Engineer: How does a binder grip a helical surface where a small nonpolar patch lies among acidic, basic and polar side chains? That is the problem posed by our target, a kinesin motor domain-containing protein from flowering plants, and the candidate is a 90-residue minibinder.

Target sequence: MPFSREEEALIAAHRKEIENTMEIVREEMNLLAEVDQPGSLIDDYVTQLSFLLSRKAAGLVSLQARLSRFQQRLKEQEILSRKKSSR

Starting binder: GRRRRRRRRIRILIRIAIRQMKEQMRDFRENAPGNGEGDKELKKFFKQIMRSMIKQIKQMLRRLDDDDDDDDDDEEIEEELEELEELVEA

Computed backbone of the complex, before any changes:
Amino acid sequence: MPFSREEEALIAAHRKEIENTMEIVREEMNLLAEVDQPGSLIDDYVTQLSFLLSRKAAGLVSLQARLSRFQQRLKEQEILSRKKSSR
Amino acid sequence: GRRRRRRRRIRILIRIAIRQMKEQMRDFRENAPGNGEGDKELKKFFKQIMRSMIKQIKQMLRRLDDDDDDDDDDEEIEEELEELEELVEA
Repeated sequence: MPFSREEEALIAAHRKEIENTMEIVREEMNLLAEVDQPGSLIDDYVTQLSFLLSRKAAGLVSLQARLSRFQQRLKEQEILSRKKSSR
Repeated sequence: GRRRRRRRRIRILIRIAIRQMKEQMRDFRENAPGNGEGDKELKKFFKQIMRSMIKQIKQMLRRLDDDDDDDDDDEEIEEELEELEELVEA
């Protein structure tokens, strides 16, 4: 029973990370358009790109951590279910 | 002009990012991985990313600083950044 709510929360977290990633991608596209313009500064491009990539990495790691915890809970619930069944 | 619009856009980007980072840090703590071998490395890696982003934000703010800047906006950003630093290191 708490299992279905945990599943819903994981799916919601995944959906949110997709939305955040799409926002970051839009910012990357704007950055590319900016760097193509005359007078652009390569240092500004590198600094902003590094930051955008770090934001993507944070989202990726956060979602992976959630998934890892969910997988661990699945294994724990399976063990408890087998324990009840054998008695 | 164009330079001023870009600096304003960067400030907006920084503020949005700090809010997202605070949410991510709180979420990570509530849903932190267990204590398995890979889980400890994932926690370390996540904190390293957060610390790197804080350093990047400070660098970006220094590049925006000039003699006649938007002091009120920068002060708010620095306050939000301090809150984020406390969340990361707590």

Analyst: Two binder helices lie against the target's F51, A58 and V61, with salt bridges around the edges. Every structure and binding verdict here is a computed prediction, with no measurement behind it. Mutations always refer to the binder, and each step is judged against the best design so far.

Engineer: The first step is A17->Y + Q20->Y + A32->D. A17 rests on target F51 and R55, Q20 hydrogen-bonds to that arginine, and A32, in the loop, grazes target R69.

Analyst: Predicted affinity decreases sharply, and no reliable bound arrangement emerges. A tyrosine may not fit where alanine sits so close to the target, though the other mutations could share the blame.

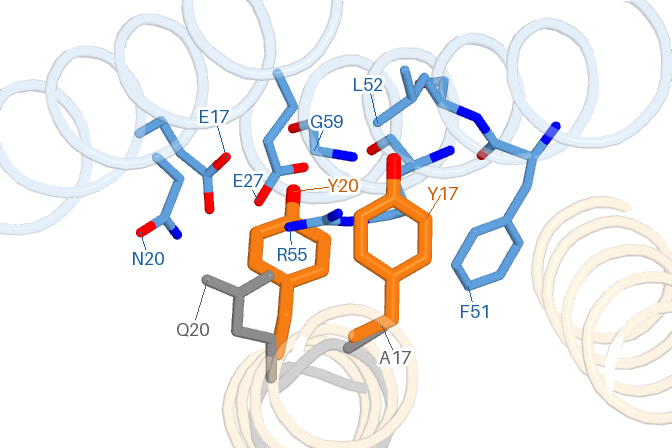
A17->Y + Q20->Y overlaid on the starting pose near target N20, F51 and R55, with old side chains gray, new ones orange and target residues blue. Here and below, any dashes link polar atoms that lie close in one sampled model; the text follows the consensus of the predictions, so the two can differ.

Engineer: Still from the start, what about R6->L + R9->S + S52->E? Both arginines pair with target E34, R6 also with target D44, and S52 skims target S54.

Analyst: This variant underperforms in silico. L6 hardly reaches E34, S9 has no lasting partner, and E52 remains marginal. Removing positive charges opposite acidic residues is the likely cost.

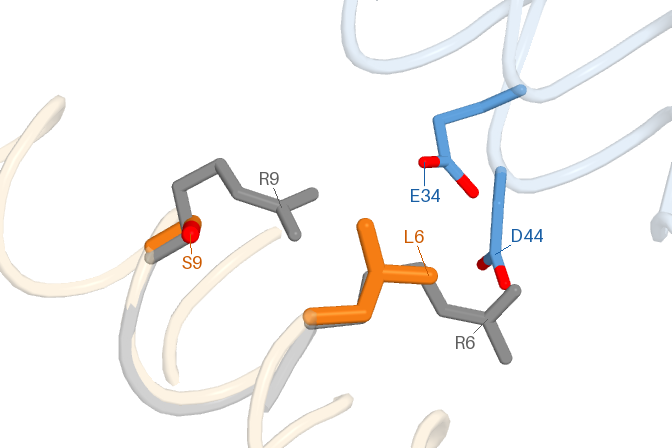
R6->L + R9->S beside target E34 and D44.

Engineer: And R6->Y + E23->L + F46->Y? Besides R6's ion pairs, that involves E23's salt bridge to target K16 and F46's contact with target A58 and V61.

Analyst: It is predicted to bind more weakly. Y6 hydrogen-bonds to D44 and Y46 adds target S62, but L23 loses touch. Those additions probably cannot repay the missing salt bridges.

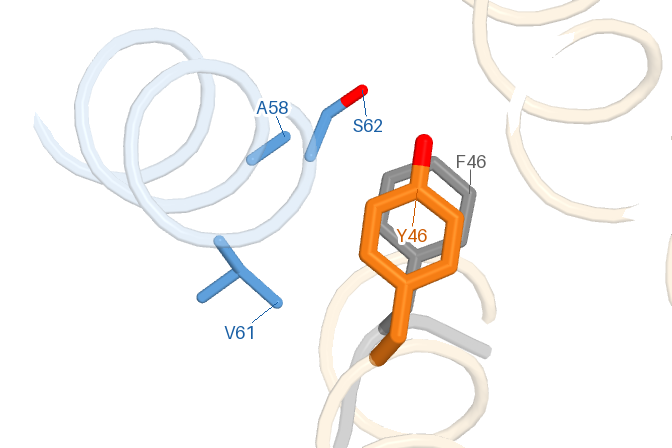
F46->Y with target A58, V61 and S62.

Engineer: Next is I10->L + M21->L + M53->A. I10 leans on target Q48, M21 has no regular partner, and M53 covers target F51, S54 and R55.

Analyst: Predicted affinity increases, making this the best design so far. L10 and L21 touch the target only lightly, while A53 keeps just F51. Binder Q56 trades its hydrogen bond to target S50 for one to F51's backbone. Trimming the methionine may let the helix settle differently, but no mutation is tested alone.

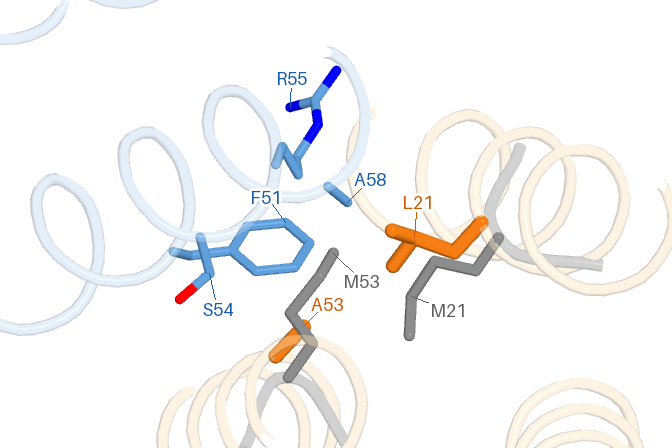
M53->A + M21->L around target F51, S54, R55 and A58.

Engineer: With those carried forward, consider L13->I + A32->R + Q56->G. L13 contacts target E27, and A32 grazes target R69. Q56 lies against target S50 and F51, hydrogen-bonding to F51's backbone and to S54.

Analyst: Predicted affinity is lower. I13 keeps E27 and R32 reaches target A65, but G56 only brushes target T47. Glycine gives up both hydrogen bonds and tends to loosen a helix, so it is the natural suspect.

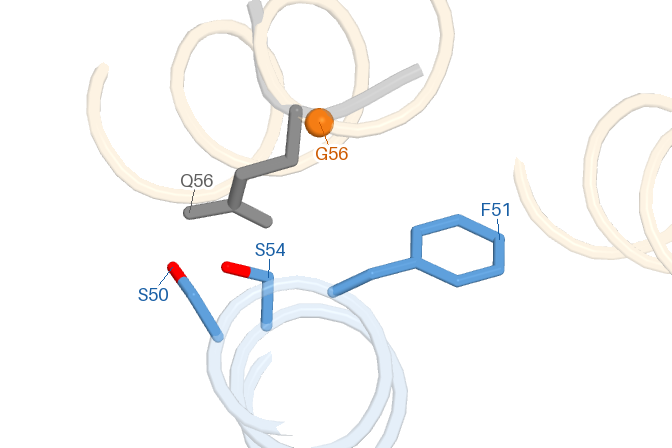
Q56->G opposite target S50, F51 and S54.

Engineer: What of Q24->L + F45->L + Q56->G? Q24 sits against target A58, F45 against target V61, and Q56 makes those same hydrogen bonds.

Analyst: The set is predicted to be severely damaging, and the binder's placement becomes uncertain. The drop exceeds that of the other glycine variant, so the leucines may add harm, though no contacts show how.

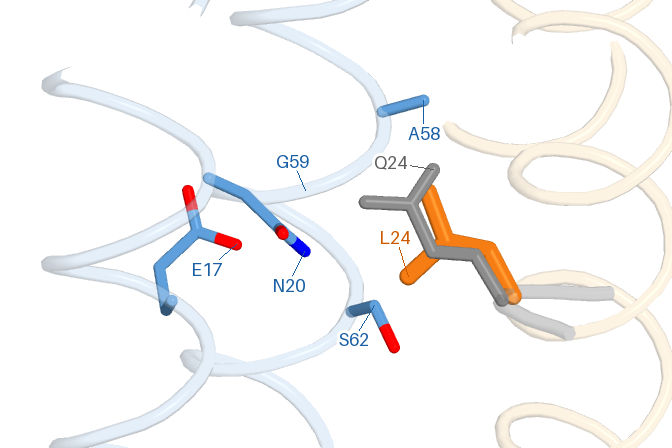
Q24->L near target A58, G59 and S62.

Engineer: Then F28->D + N31->P, where F28 meets target A65 and N31 meets target R66?

Analyst: It underperforms badly in silico, with no trustworthy complex to inspect. Aspartate puts a charge at a nonpolar contact, and proline lacks the backbone hydrogen a helix uses. Either might unsettle this end of the first helix.

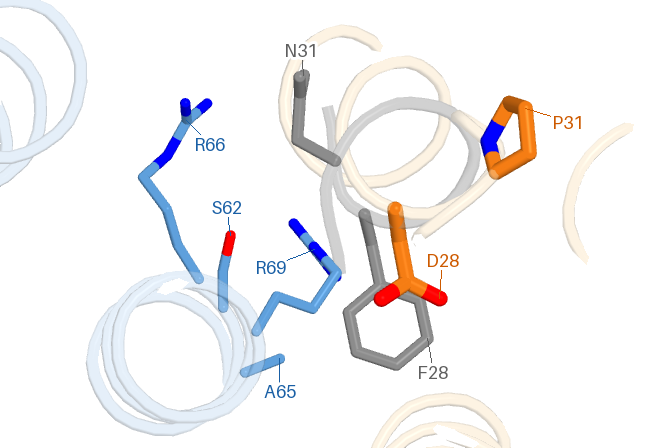
F28->D + N31->P facing target A65, R66 and R69.

Engineer: How about R6->L + I57->L + Q59->R? R6 now pairs with target E34 alone, I57 touches target F51, and Q59 just reaches target T47.

Analyst: Binding is predicted to be far weaker, again without a dependable pose. Losing the arginine may contribute, as may reshaping the contact with F51, since leucine branches differently from isoleucine.

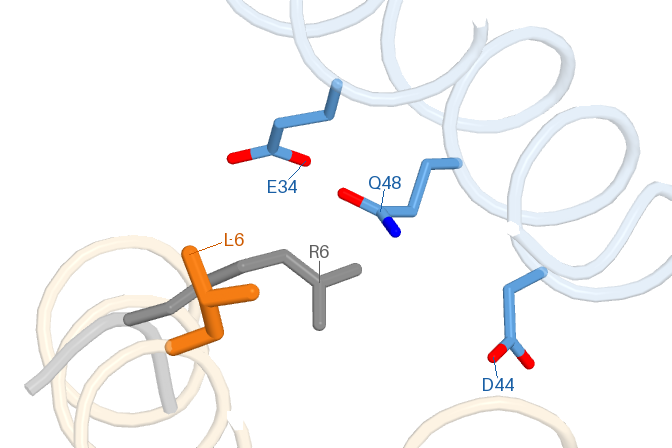
R6->L near target E34, D44 and Q48.

Engineer: Now L13->K + F28->V. The leucine lies against target E27, the phenylalanine against target A65.

Analyst: This pair outperforms in silico and becomes the best design so far. K13 still contacts E27, V28 shifts to target S62, and binder N31 picks up A65, although binder Q20 loses its hydrogen bond to target R55. Lysine plausibly suits an acidic neighbour better than leucine does, but no salt bridge appears, and the valine could equally deserve credit.

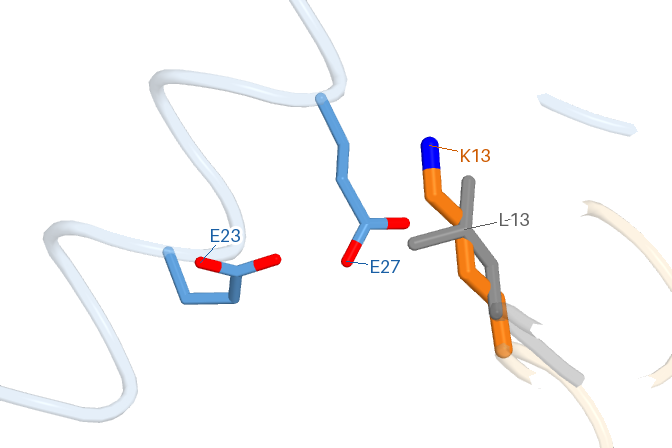
L13->K beside target E23 and E27.

Engineer: Building on that, take F46->H + A53->L + Q59->N. F46 covers target A58 and V61, A53 touches target F51, and Q59 skims target T47.

Analyst: They are predicted to be tolerated, with no real gain, so none is kept. H46 adds target S62, L53 extends to target S54 and R55, and N59 lets go. Position 53 apparently has room for more than alanine, which cautions against crediting the earlier gain to size alone.

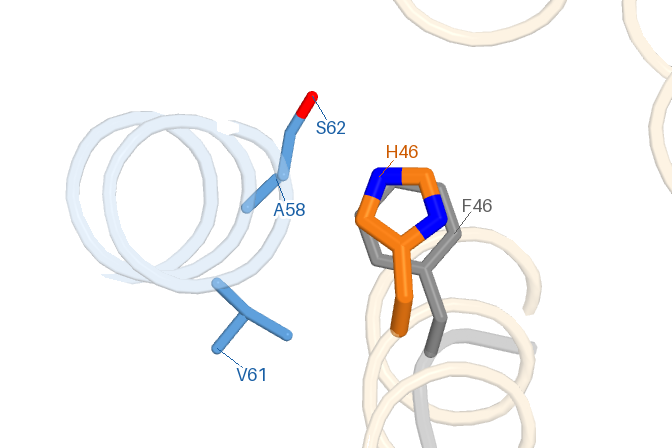
F46->H with target A58, V61 and S62.

Engineer: What about F46->Q + Q59->K + R63->Q? F46 and Q59 are as just described, and R63 forms a salt bridge with target D44.

Analyst: The combination is predicted to be advantageous and is now the best design so far. Q46 keeps target A58 and V61 while hydrogen-bonding to A58's backbone. K59 pairs with target D43 and rests on T47, and Q63 hydrogen-bonds to D43, D44 and T47. The acidic patch thus keeps a positive partner and gains hydrogen bonds, which may explain the result together with Q46.

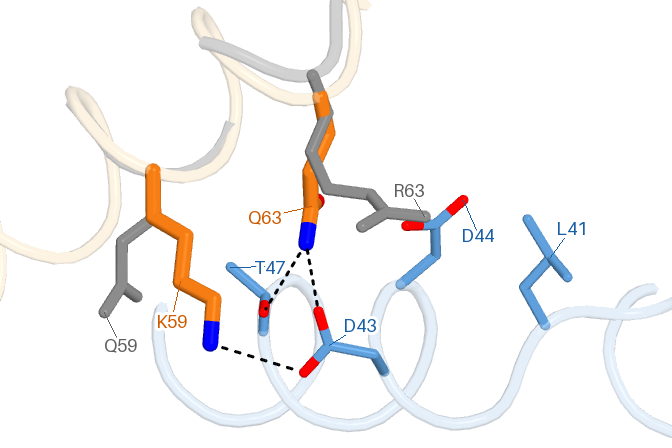
R63->Q + Q59->K around target D43, D44 and T47.

Engineer: From there, I49->R + M50->I + Q56->L. I49 spans target S54, A57 and A58, M50 grazes A58, and Q56 holds its two hydrogen bonds.

Analyst: Predicted affinity decreases steeply. R49 retains only A57, I50 stays peripheral, and L56 touches target S50 and F51 without hydrogen bonding. The chemistry looks reversed, with a charge facing small alanines and a hydrocarbon facing polar groups.

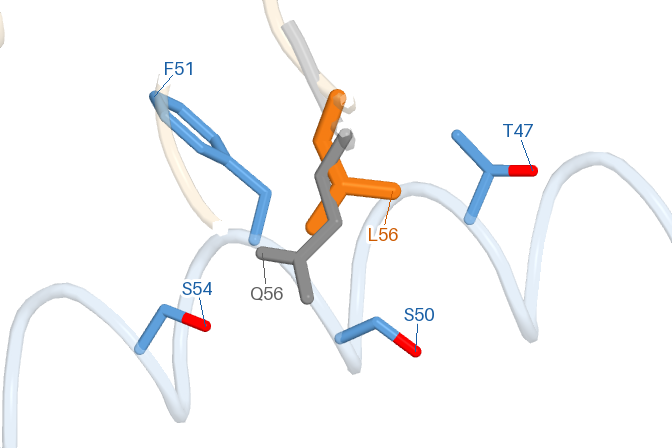
Q56->L among target T47, S50, F51 and S54.

Engineer: And Q46->M + Q56->N + Q63->K? All three glutamines make hydrogen bonds: Q46 to target A58, Q56 to target F51 and S54, and Q63 to target D43, D44 and T47.

Analyst: Predicted affinity is essentially unchanged, so the glutamines stay. M46 keeps the contacts with A58 and V61, N56 hydrogen-bonds to target S50, and K63 pairs with both aspartates. Positions 56 and 63 seem to accept other polar partners, while the hydrogen bond from 46 looks dispensable.

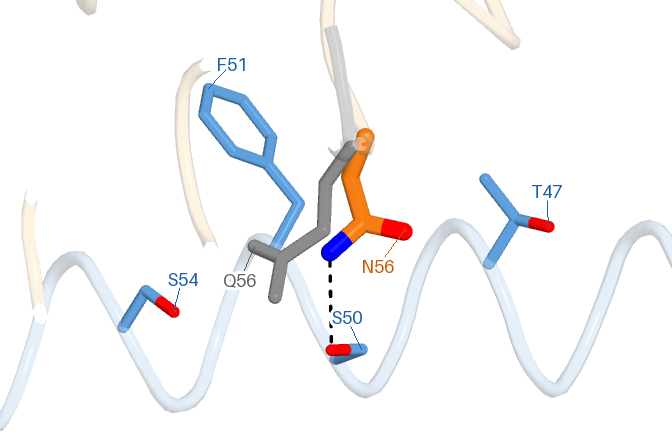
Q56->N among target T47, S50, F51 and S54.

Engineer: Consider A17->E + D27->E + K59->R. A17 rests on target F51 and R55, D27 engages target S62 and R66, and K59 pairs with target D43.

Analyst: Predicted affinity is much lower. E17 forms a salt bridge with R55 but approaches the like-charged target E27. The binder's new E27 preserves its partners, whereas R59 loses D43. Repulsion or crowding at 17, along with that lost pair, could account for it.

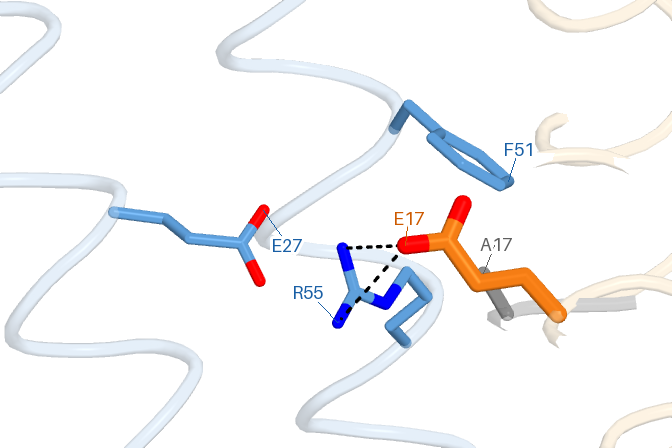
A17->E amid target E27, F51 and R55.

Engineer: What happens with R6->Y + A17->K? R6 pairs with target E34, and A17 again sits on target F51 and R55.

Analyst: This is predicted to bind far more weakly. Y6 finds no stable partner, and K17 pairs with target E27 but comes close to the positive R55. Either charge at 17 meets a like charge, and binder L21 loses F51 in both cases. Together with the tyrosine variant, that suggests a site for something small and neutral, though 17 never changes alone.

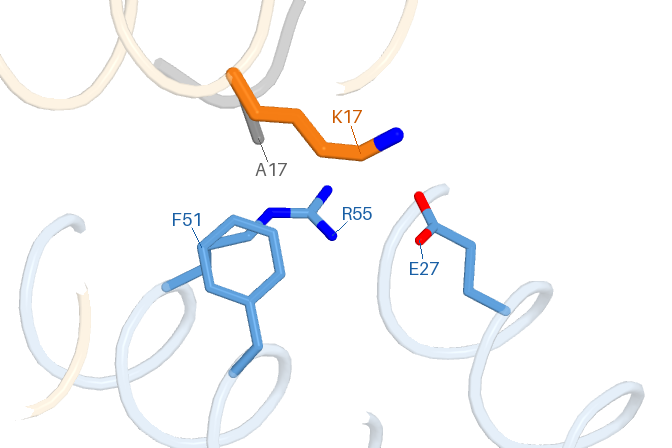
A17->K amid target E27, F51 and R55.

Engineer: Then F45->P + M60->L? F45 touches target V61, and M60 touches target Q48 and F51.

Analyst: The pair is predicted to be tolerated, without improvement, and is not carried forward. P45 leaves the interface, while L60 keeps both contacts and adds target T47. Leucine seems a fair substitute for methionine, and F45's contact may be expendable. The contacts don't explain why a helix accepts proline here.

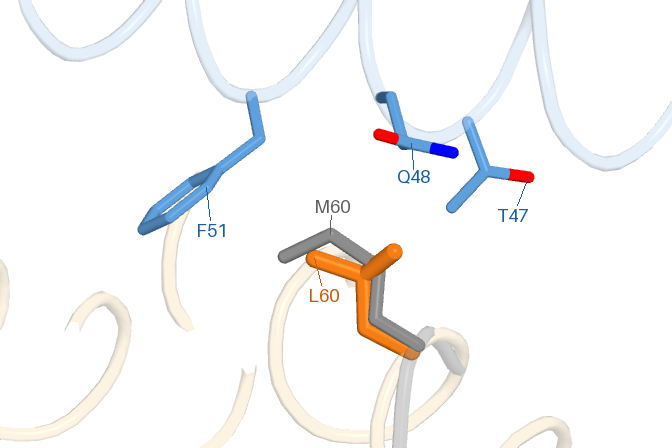
M60->L against target T47, Q48 and F51.

Engineer: How does L10->R + N31->L fare? L10 skims target Q48, and N31 lies against target A65 and R66.

Analyst: It is predicted to be heavily damaging. R10 stays marginal and L31 even adds target R69, so the local contacts offer little explanation. Elsewhere, binder L21 loses target F51 and binder Q46 loses target A58, hinting at a shifted fit.

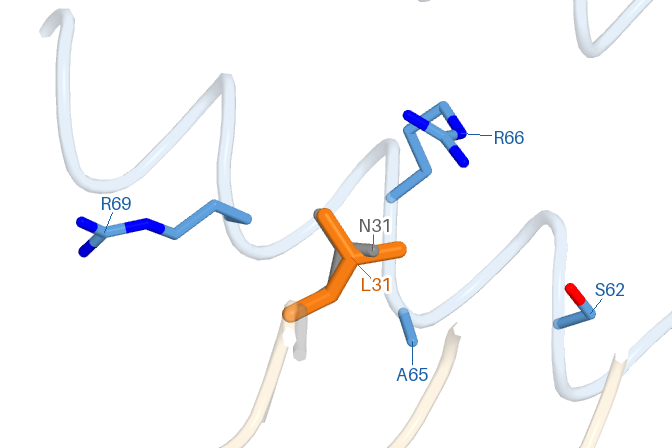
N31->L near target A65, R66 and R69.

Engineer: Which design comes out best overall?

Analyst: The one carrying I10->L + L13->K + M21->L + F28->V + F46->Q + M53->A + Q59->K + R63->Q. It is predicted to bind far more tightly than the start, with a confidently modelled interface.

Its sequence: GRRRRRRRRLRIKIRIAIRQLKEQMRDVRENAPGNGEGDKELKKFQKQIMRSAIKQIKKMLRQLDDDDDDDDDDEEIEEELEELEELVEA

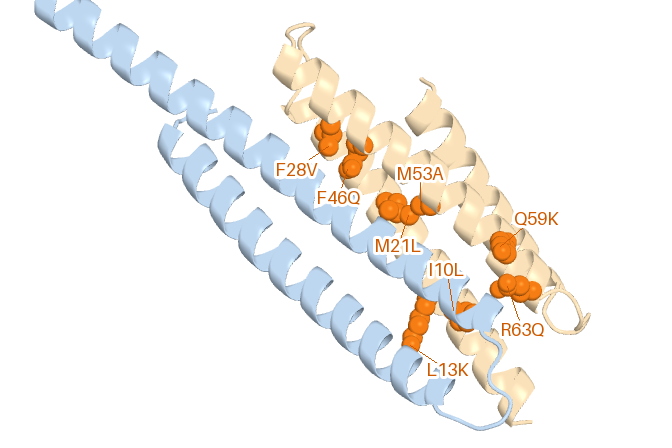
The whole final complex, with the target pale blue, the binder pale orange and side chains that differ from the start as orange spheres.

Engineer: So what does this target want from a binder?

Analyst: With the caveat that mutations come in groups, the predictions favor nonpolar cover for target F51, supplied by binder A17, L21, A53, I57 and M60. They also favor binder I49 and V28 along the target's A57, A58 and V61, where position 46 accepts several side chains. Position 56 does best with an amide that hydrogen-bonds beside F51. At the edges, the predictions favor lysine at 59 and glutamine or lysine at 63 for target D43 and D44, and retaining binder R6, E23 and D27 opposite target E34, K16 and R66. They argue against bulk or charge at 17, charge at 28 or 49, glycine or leucine at 56, and replacing R6 or N31.